# Substitutions in a nanobody designed against oligoribonuclease

The surface of oligoribonuclease covered by this nanobody included an acidic strand, several helical segments and a loop bearing both positive and negative charges. No binding measurements were involved, and every structure and effect described here was predicted.

Target sequence: MPAEQNLIWVDLEMTGLVPEEHRVIEIATIVTDSALNELAQGPVLAIHQSDAELSKMDEWNVNTHTGSGLVDRVKSSGLDEGAAVSETLAFLKEWVSAGASPMCGNSICQDRRFMARHMPELEAYFHYRNLDVSTLKILANLWRPDLPRAPKTGTHQALEDIRESIVELRHYREHFIRVN

Starting binder sequence: QVQLVESGGGLVQPGGSLRLSCAASGFEEEGLEIETMGWFRQAPGQGLEAVAAISVIGGNTYYADSVKGRFTISRDNSKNTLYLQMNSLRAEDTAVYYCAADATYRYDSKYSKDYWGQGTLVTVSS

Here is the predicted structure of the unmutated complex.
């Protein structure tokens, strides 16, 4: 059910760090309520890219995405960027009204730069603001370097990465941010 | 192979001093940037306590109330080494002291991890 307070959490995997040179190879989404309870899991979509585009990956990206199995999924995927946008939007429209949610995640400005260039219809579905958990990480590093970090499993799986971002924000809510 | 190795622990009398060191290695080779470092301690039968911490950017420091004025944290960037100067030691400072670092992959800031040393024992007794 769409609600004004629901939040869209996003993780993209890319072939590199430069939106003009690199491509999105995976998108996943989760919708939470404003209290950060998970309401729905979106589709996890590997996006087909040519061997030429995949060859632009540096050694770290090749090792990471081959090791996770993502490269194989990308090569065998029948989805282009447009199809991935359509499937993602179909899911999001069931849970969040157009323009109602900021884009939520870790270092989400980077994901948003890629999305704006390669998936502009999807990017436009979000409010223009970001909810970037990395901002709180930066502040915690500066003001509370003693604060233990939220536990992480490091699985490199898109949905698990999103869930870890949500857990990280809950950790800051409980231990770093004064609520009241 | 990322490592944090503590040294400088030992037995000391109350009122004495010790200097702990923590050598960090392997981070740059693995593409990791350290964001914070700190010292934590665990006394017998107690939970883990943050003692002192330092942010890499900005150099901001934290000290537990129990050690303020007695302990000084510092970092040598050129050798990637963290120090804890412990003065005016008390029996209640007896604990295993752990060095910890939070680090992030330079090429993908979504990936960060906490790293811990194996600990060094500090015993304060007469």
């Amino acid at each position: 059910m769409p609600a004004e307070q629901n939040l869209i959490w996003v993780d993209l995997e890319m072939t590199g760090l430069v939106p003009e040179e690199h491509r999105v190879i995976e998108i996943a989404t989760i919708v939470t309520d404003s209290a950060l309870n998970e309401l729905a899991q979106g589709p996890v979509l590997a996006i087909h890219q040519s061997d030429a585009e995949l060859s632009k990956m540096d050694e770290w990206n090749v090792n990471t995405h081959t090791g996770s199995g993502l490269v194989d999924r990308v090569k065998s995927s029948g989805l282009d960027e447009g199809a991935a946008v359509s499937e993602t939007l179909a899911f999001l429209k069931e849970w969040v009204s157009a323009g109602a949610s900021p884009m939520c995640g870790n270092s989400i400005c980077q994901d948003r730069r890629f999305m704006a260039r390669h998936m502009p219809e999807l990017e436009a579905y979000f409010h223009y603001r970001n909810l970037d958990v990395s901002t709180l990480k930066i502040l915690a590093n500066l003001w509370r370097p003693d604060l233990p970090r939220a536990p992480k499993t490091g699985t490199h799986q898109a949905l698990e990465d999103i869930r870890e971002s949500i857990v990280e924000l809950r950790h800051y809510r409980e231990h770093f941010i004064r609520v009241n | 192979q990322v490592q944090l190795v503590e040294s400088g622990g030992g037995l000391v009398q109350p009122g004495g001093s010790l200097r702990l060191s923590c050598a960090a290695s392997g981070f740059e080779e693995e593409g990791l940037e350290i964001e914070t470092m700190g010292w934590f301690r665990q006394a017998p039968g107690q939970g883990l306590e943050a003692v002192a911490a330092i942010s890499v950017i900005g150099g901001n420091t934290y000290y537990a109330d129990s050690v303020k004025g007695r302990f000084t944290i510092s970092r040598d960037n050129s050798k990637n080494t963290l120090y804890l100067q412990m003065n005016s030691l008390r029996a209640e400072d007896t604990a295993v002291y752990y060095c910890a670092a939070d680090a992030t992959y330079r090429y993908d800031s979504k990936y960060s991890k906490d790293y811990w040393g194996q600990g060094t024992l500090v015993t304060v007794s007469s």

Residues were numbered sequentially along each chain, without an antibody numbering scheme. Initially, CDR1 and CDR2 lay along the target from K137 to D146, while CDR3 reached target residues including D11, E13, S107, K137 and R149. Each mutant was made from and compared with the working design, the best obtained up to that point.

## 1. S109D

Binder S109, in CDR3, formed a hydrogen bond with target S107. The S109D variant was predicted to gain affinity and became the working design. Aspartate kept that bond, added one to target S134 and contacted N106 and K137. A carboxylate probably suited this cluster of hydrogen-bond donors and positive charge.

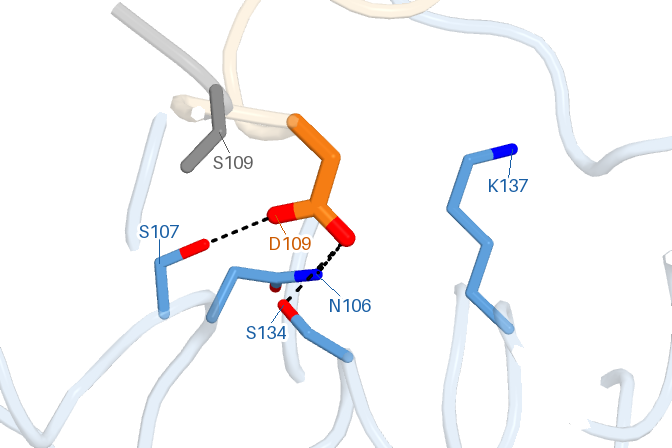
Binder S109D, with the old side chain in gray, the new one in orange, and target N106, S107, S134 and K137 in blue. Dashes in these pictures mark polar contacts in a single prediction; only those that persist from model to model count as bonds in the text.

## 2. N60I

Binder N60, in CDR2, rested against target L142 and hydrogen-bonded to its backbone. Compared with the working design, N60I produced looser predicted binding. Isoleucine still touched the leucine but could not supply the hydrogen bond, which may have been part of the cost.

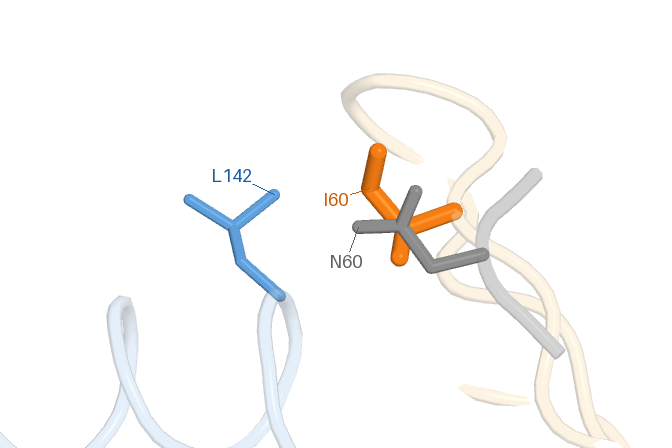
Binder N60I beside target L142.

## 3. D102L

Binder D102, in CDR3, formed salt bridges with target K137 and R149. D102L was expected to leave the binder holding the target far less tightly. No reliable binding arrangement emerged, suggesting that these charged surroundings accommodated a purely hydrophobic side chain poorly.

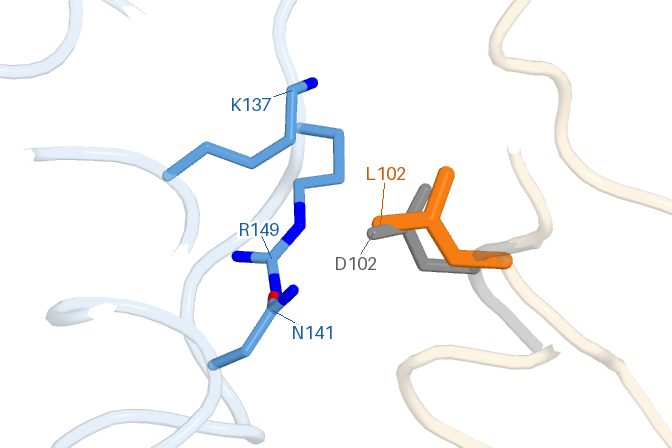
Binder D102L with target K137, N141 and R149.

## 4. S112D

Binder S112, in CDR3, hydrogen-bonded to target K137. The S112D substitution enhanced computed affinity and was carried forward. Aspartate formed salt bridges with target K137, R149 and K152, and this charge complementarity was the likely benefit. Binder E35 and D102 both lost their bridges to target K137, with E35 turning to target R149.

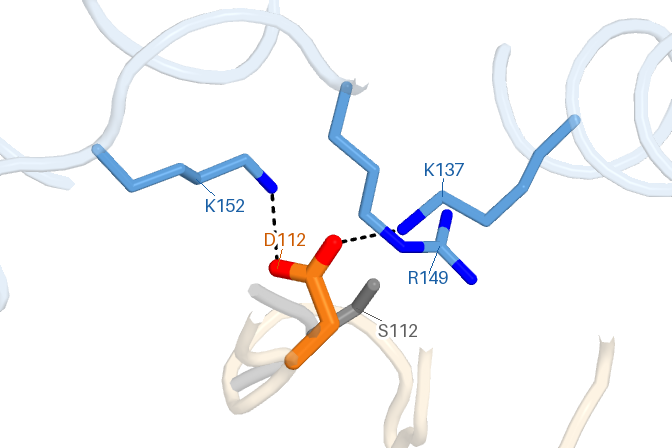
Binder S112D with target K137, R149 and K152.

## 5. S55L

Binder S55, in CDR2, only grazed target N141, L142 and P145. The S55L variant showed greatly reduced binding in the prediction. The binder could not be placed with confidence, possibly because leucine needed more room than the end of this target helix allowed.

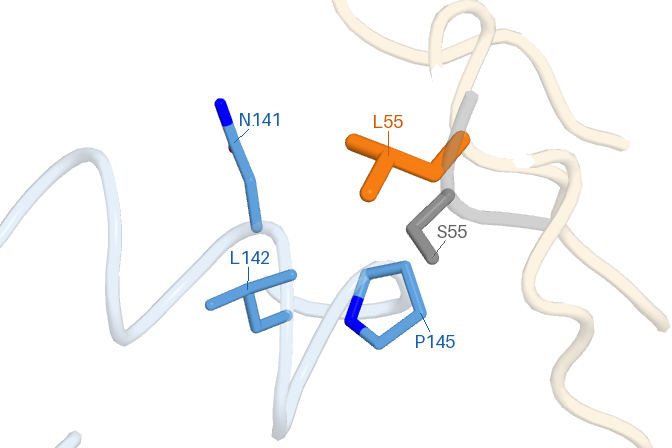
Binder S55L near target N141, L142 and P145.

## 6. D109T

Binder D109 hydrogen-bonded to target S107 and S134 and by now also formed a salt bridge with K137. As modelled, D109T was a large loss for binding. Threonine made only a backbone hydrogen bond with target S107, while binder E35 and D102 returned to target K137. Since serine had also fared worse than aspartate, a hydroxyl appeared to be a poor stand-in for the charge.

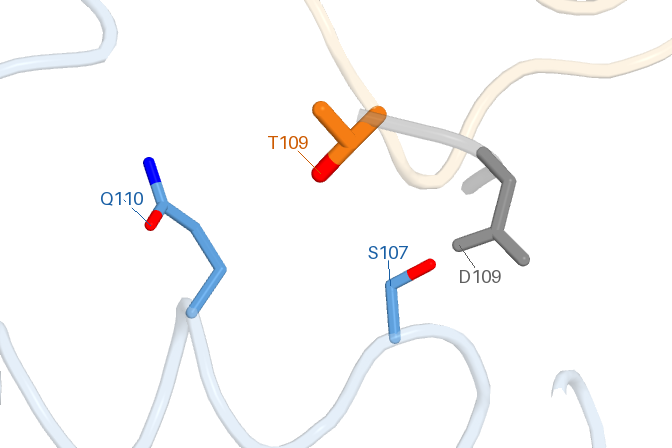
Binder D109T with target S107 and Q110, the earlier binder superimposed on the new arrangement.

## 7. D102K and T104Q

In CDR3, binder D102 formed a salt bridge with target R149, whereas binder T104 had no persistent target contact. The D102K/T104Q variant was predicted to gain affinity, and both substitutions were kept.

Binder K102 hydrogen-bonded to target N141 and the backbone of L147, while binder Q104 merely brushed target K137 and R149. That arginine lost its bridge to binder E35 but gained one to D114, plus a backbone hydrogen bond with binder A103. Lysine's reach may have opened new contacts while other acids satisfied the arginine, although this mutant alone could not separate the substitutions.

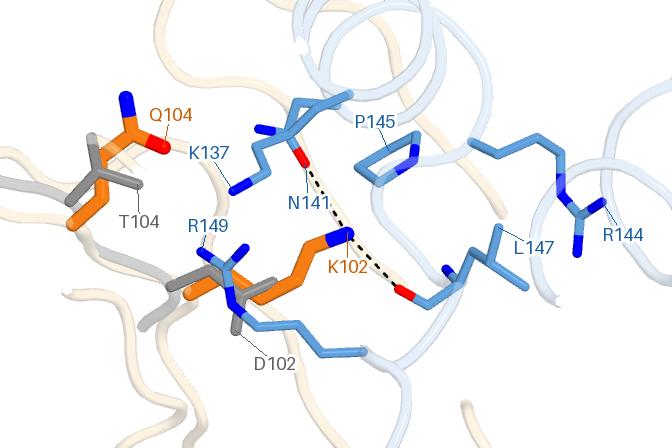
Binder D102K and T104Q with target K137, N141, R144, P145, L147 and R149.

## 8. A53F

Binder A53, in CDR2, sat against target P145 and D146. Relative to the working design, A53F gave looser modelled binding. Phenylalanine touched the same loop residues and found no new partner, so its bulk may simply have crowded the site.

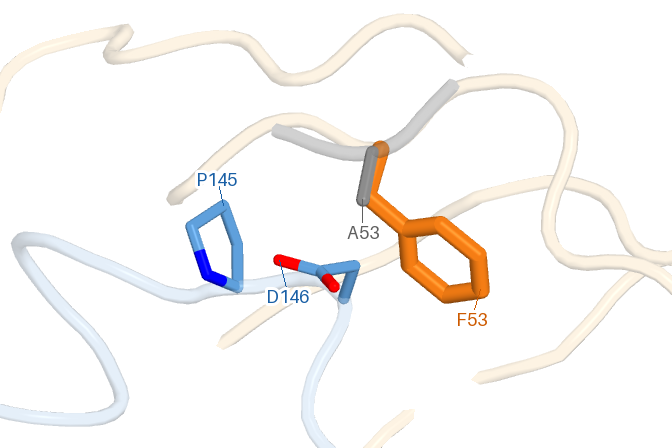
Binder A53F beside target P145 and D146.

## 9. A53F and Y105M

Binder A53 contacted target P145 and D146, and binder Y105, in CDR3, lay against target W60. Together, A53F and Y105M were expected to leave the binder less tightly bound. Both new side chains retained the old partners. Because A53F had been unfavorable alone, it could have accounted for the loss, and the effect of methionine remained uncertain.

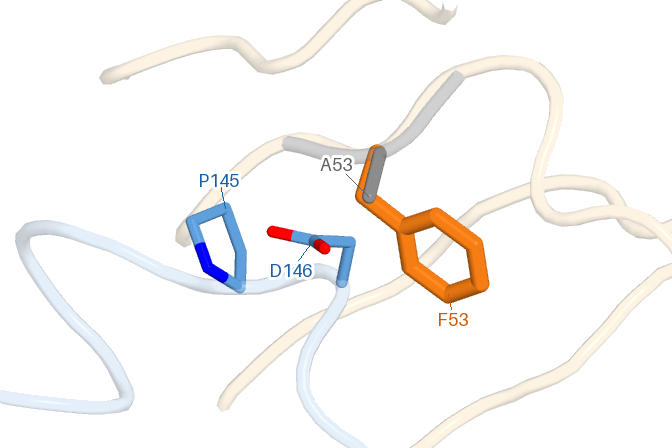
Binder A53F in the double mutant, with target P145 and D146.

## 10. Y107R

Binder Y107, in CDR3, leaned on target L17. The Y107R substitution was about neutral for predicted affinity and was not adopted. Arginine kept that contact, touched target W60 and formed a salt bridge with D58. The cost of desolvating and ordering a flexible charged side chain may have offset these additions.

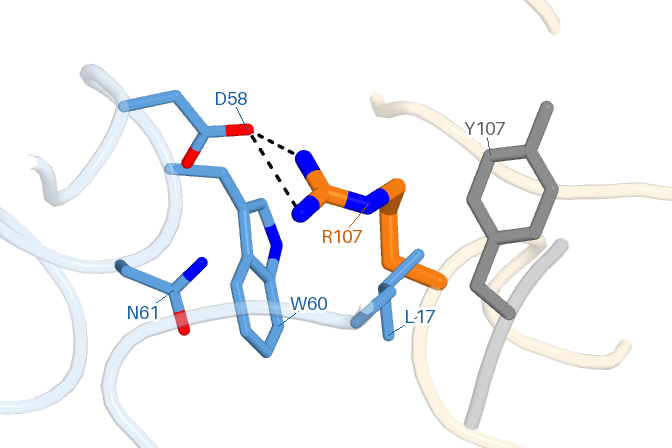
Binder Y107R with target L17, D58, W60 and N61.

## 11. N60T

Binder N60 hydrogen-bonded to the backbone of target L142. The N60T variant showed reduced computed binding. Threonine preserved the bond, and binder S55 gained one to the backbone of target N141, so the contacts did not explain the loss. Threonine and isoleucine both branch at the beta carbon, a shape that perhaps fitted poorly here.

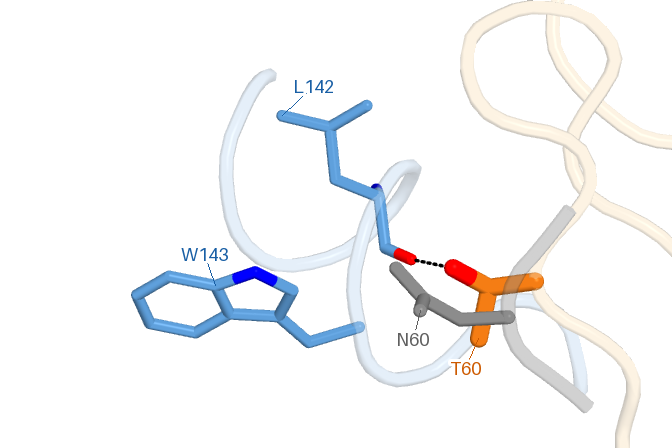
Binder N60T with target L142 and W143.

## 12. Y62W

Binder Y62, in CDR2, lay against target D146. Judged by the prediction, Y62W mattered little for binding, and tyrosine was retained. Tryptophan added a hydrogen bond to target D146 and contact with P145, but binder D109 lost its close packing with target K137, possibly cancelling any benefit.

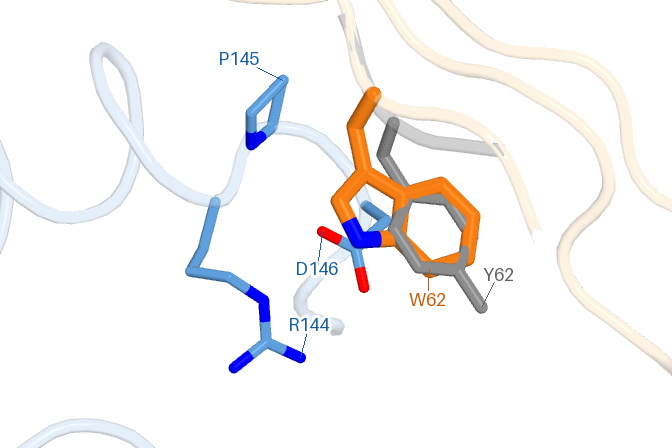
Binder Y62W with target R144, P145 and D146.

## 13. Q104D

Binder Q104 made only glancing contact with target K137 and R149. The Q104D variant was predicted to keep roughly the same affinity and was set aside. Aspartate formed a salt bridge with target R149, which was already paired with binder D112 and D114 and probably had little to gain from another acid.

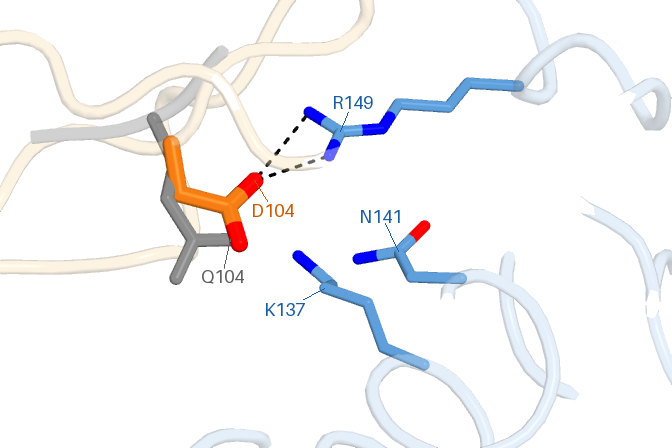
Binder Q104D with target K137, N141 and R149.

## 14. K102D

Binder K102 hydrogen-bonded to target N141 and the L147 backbone and touched R149. The reversion K102D produced looser predicted binding than the working design. Aspartate regained its bridge to target R149, but lysine's hydrogen bonds disappeared, as did the arginine's bonds with binder A103 and D114. Since binder Q104 stayed in place, this comparison isolated a benefit from lysine.

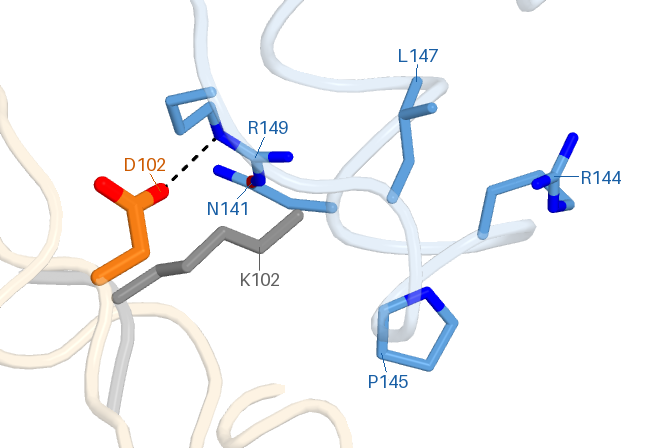
Binder K102D with target N141, R144, P145, L147 and R149.

## 15. S55P

Binder S55 lay just within reach of target N141, L142 and P145. S55P was expected to leave the binder gripping less tightly. Proline settled against target P145, but binder I57 lost contact with target L142, and binder N60 now bonded to that leucine through its backbone instead of its side chain. Like the leucine mutant, this suggested a site best suited to a small residue such as serine.

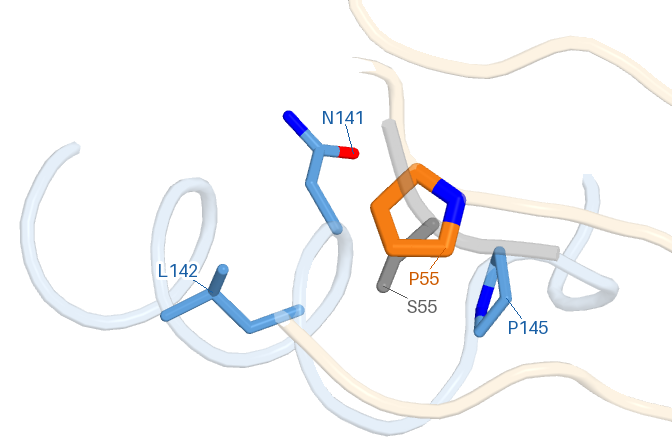
Binder S55P near target N141, L142 and P145.

## 16. Y111R

Binder Y111, in CDR3, contacted target W60 and H156. The Y111R substitution was essentially neutral for modelled affinity and was not kept. Arginine stayed against target H156 and hydrogen-bonded to it but no longer touched W60, apparently an even trade.

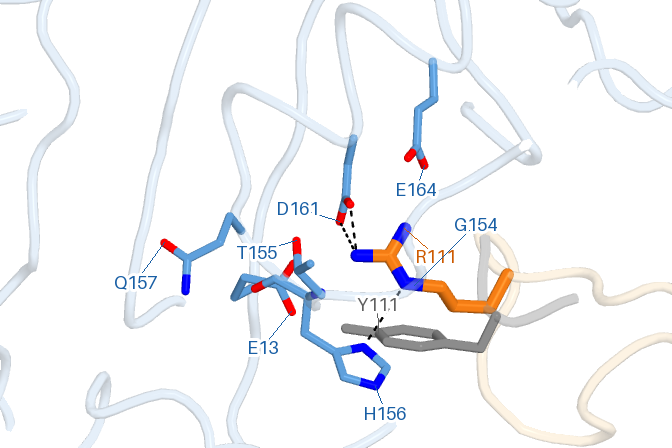
Binder Y111R with target E13, G154, T155, H156, Q157, D161 and E164.

## 17. K113Y

Binder K113, in CDR3, scarcely reached target R149. The K113Y variant showed improved predicted binding and became the working design. Tyrosine only skimmed target R149 and H156, and binder A103 lost its hydrogen bond to the arginine, so direct contacts did not explain the gain. Removing a positive charge near a basic patch may have helped.

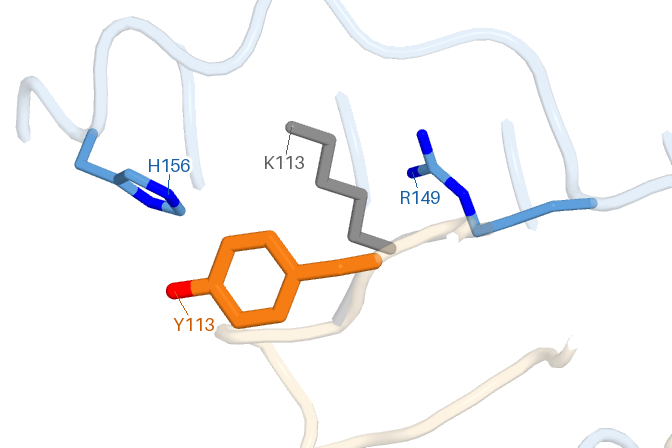
Binder K113Y with target R149 and H156.

## 18. T36R

Binder T36, in CDR1, rested on target N141 and P145. As computed, T36R was a major loss for binding. Arginine hydrogen-bonded to target N141 and the backbones of R144, P145 and L147. However, binder K102 lost its bond to target L147, binder D109 its bridge to target K137, and binder A53 its contact with target D146. The long side chain probably displaced better interactions than it created.

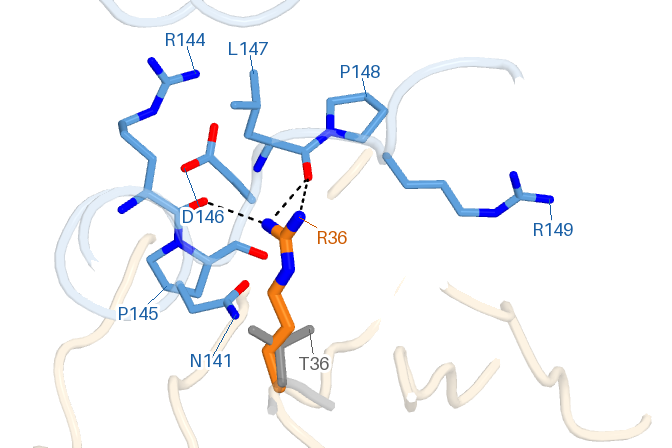
Binder T36R with target N141, R144, P145, D146, L147, P148 and R149.

## Final design and target preferences

The best design combined D102K, T104Q, S109D, S112D and K113Y, all in CDR3. It was predicted to bind far better than the starting nanobody, and its interface was modelled with confidence.

Final binder sequence: QVQLVESGGGLVQPGGSLRLSCAASGFEEEGLEIETMGWFRQAPGQGLEAVAAISVIGGNTYYADSVKGRFTISRDNSKNTLYLQMNSLRAEDTAVYYCAAKAQYRYDDKYDYDYWGQGTLVTVSS

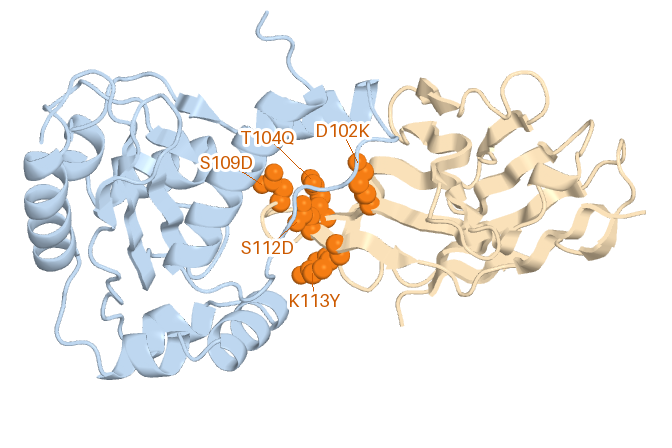
The whole final complex, with the target in pale blue, the binder in pale orange and side chains that differ from the start as orange spheres.

The predictions favored aspartates at binder positions 109 and 112, the first facing target S107, S134 and K137 and the second the basic cluster of K137, R149 and K152. Opposite charge was not a universal rule, however. At binder 102, a lysine reaching target N141 and the L147 backbone outperformed aspartate, and leucine was strongly disfavored. Tyrosine was preferred to lysine at binder 113. Salt bridges from binder K110 to target D11 and E13, and from binder D114 to target R149, also contributed contacts, though neither position was varied.

Against the target stretch from N141 to D146, the predictions favored keeping the compact binder residues T36, A53, S55 and N60, and avoiding bulk at 36, 53 and 55, proline at 55 and beta branching at 60. Binder positions 62, 104, 107 and 111 tolerated new polar contacts without clear benefit, so an added bond was not in itself a sign of tighter predicted binding.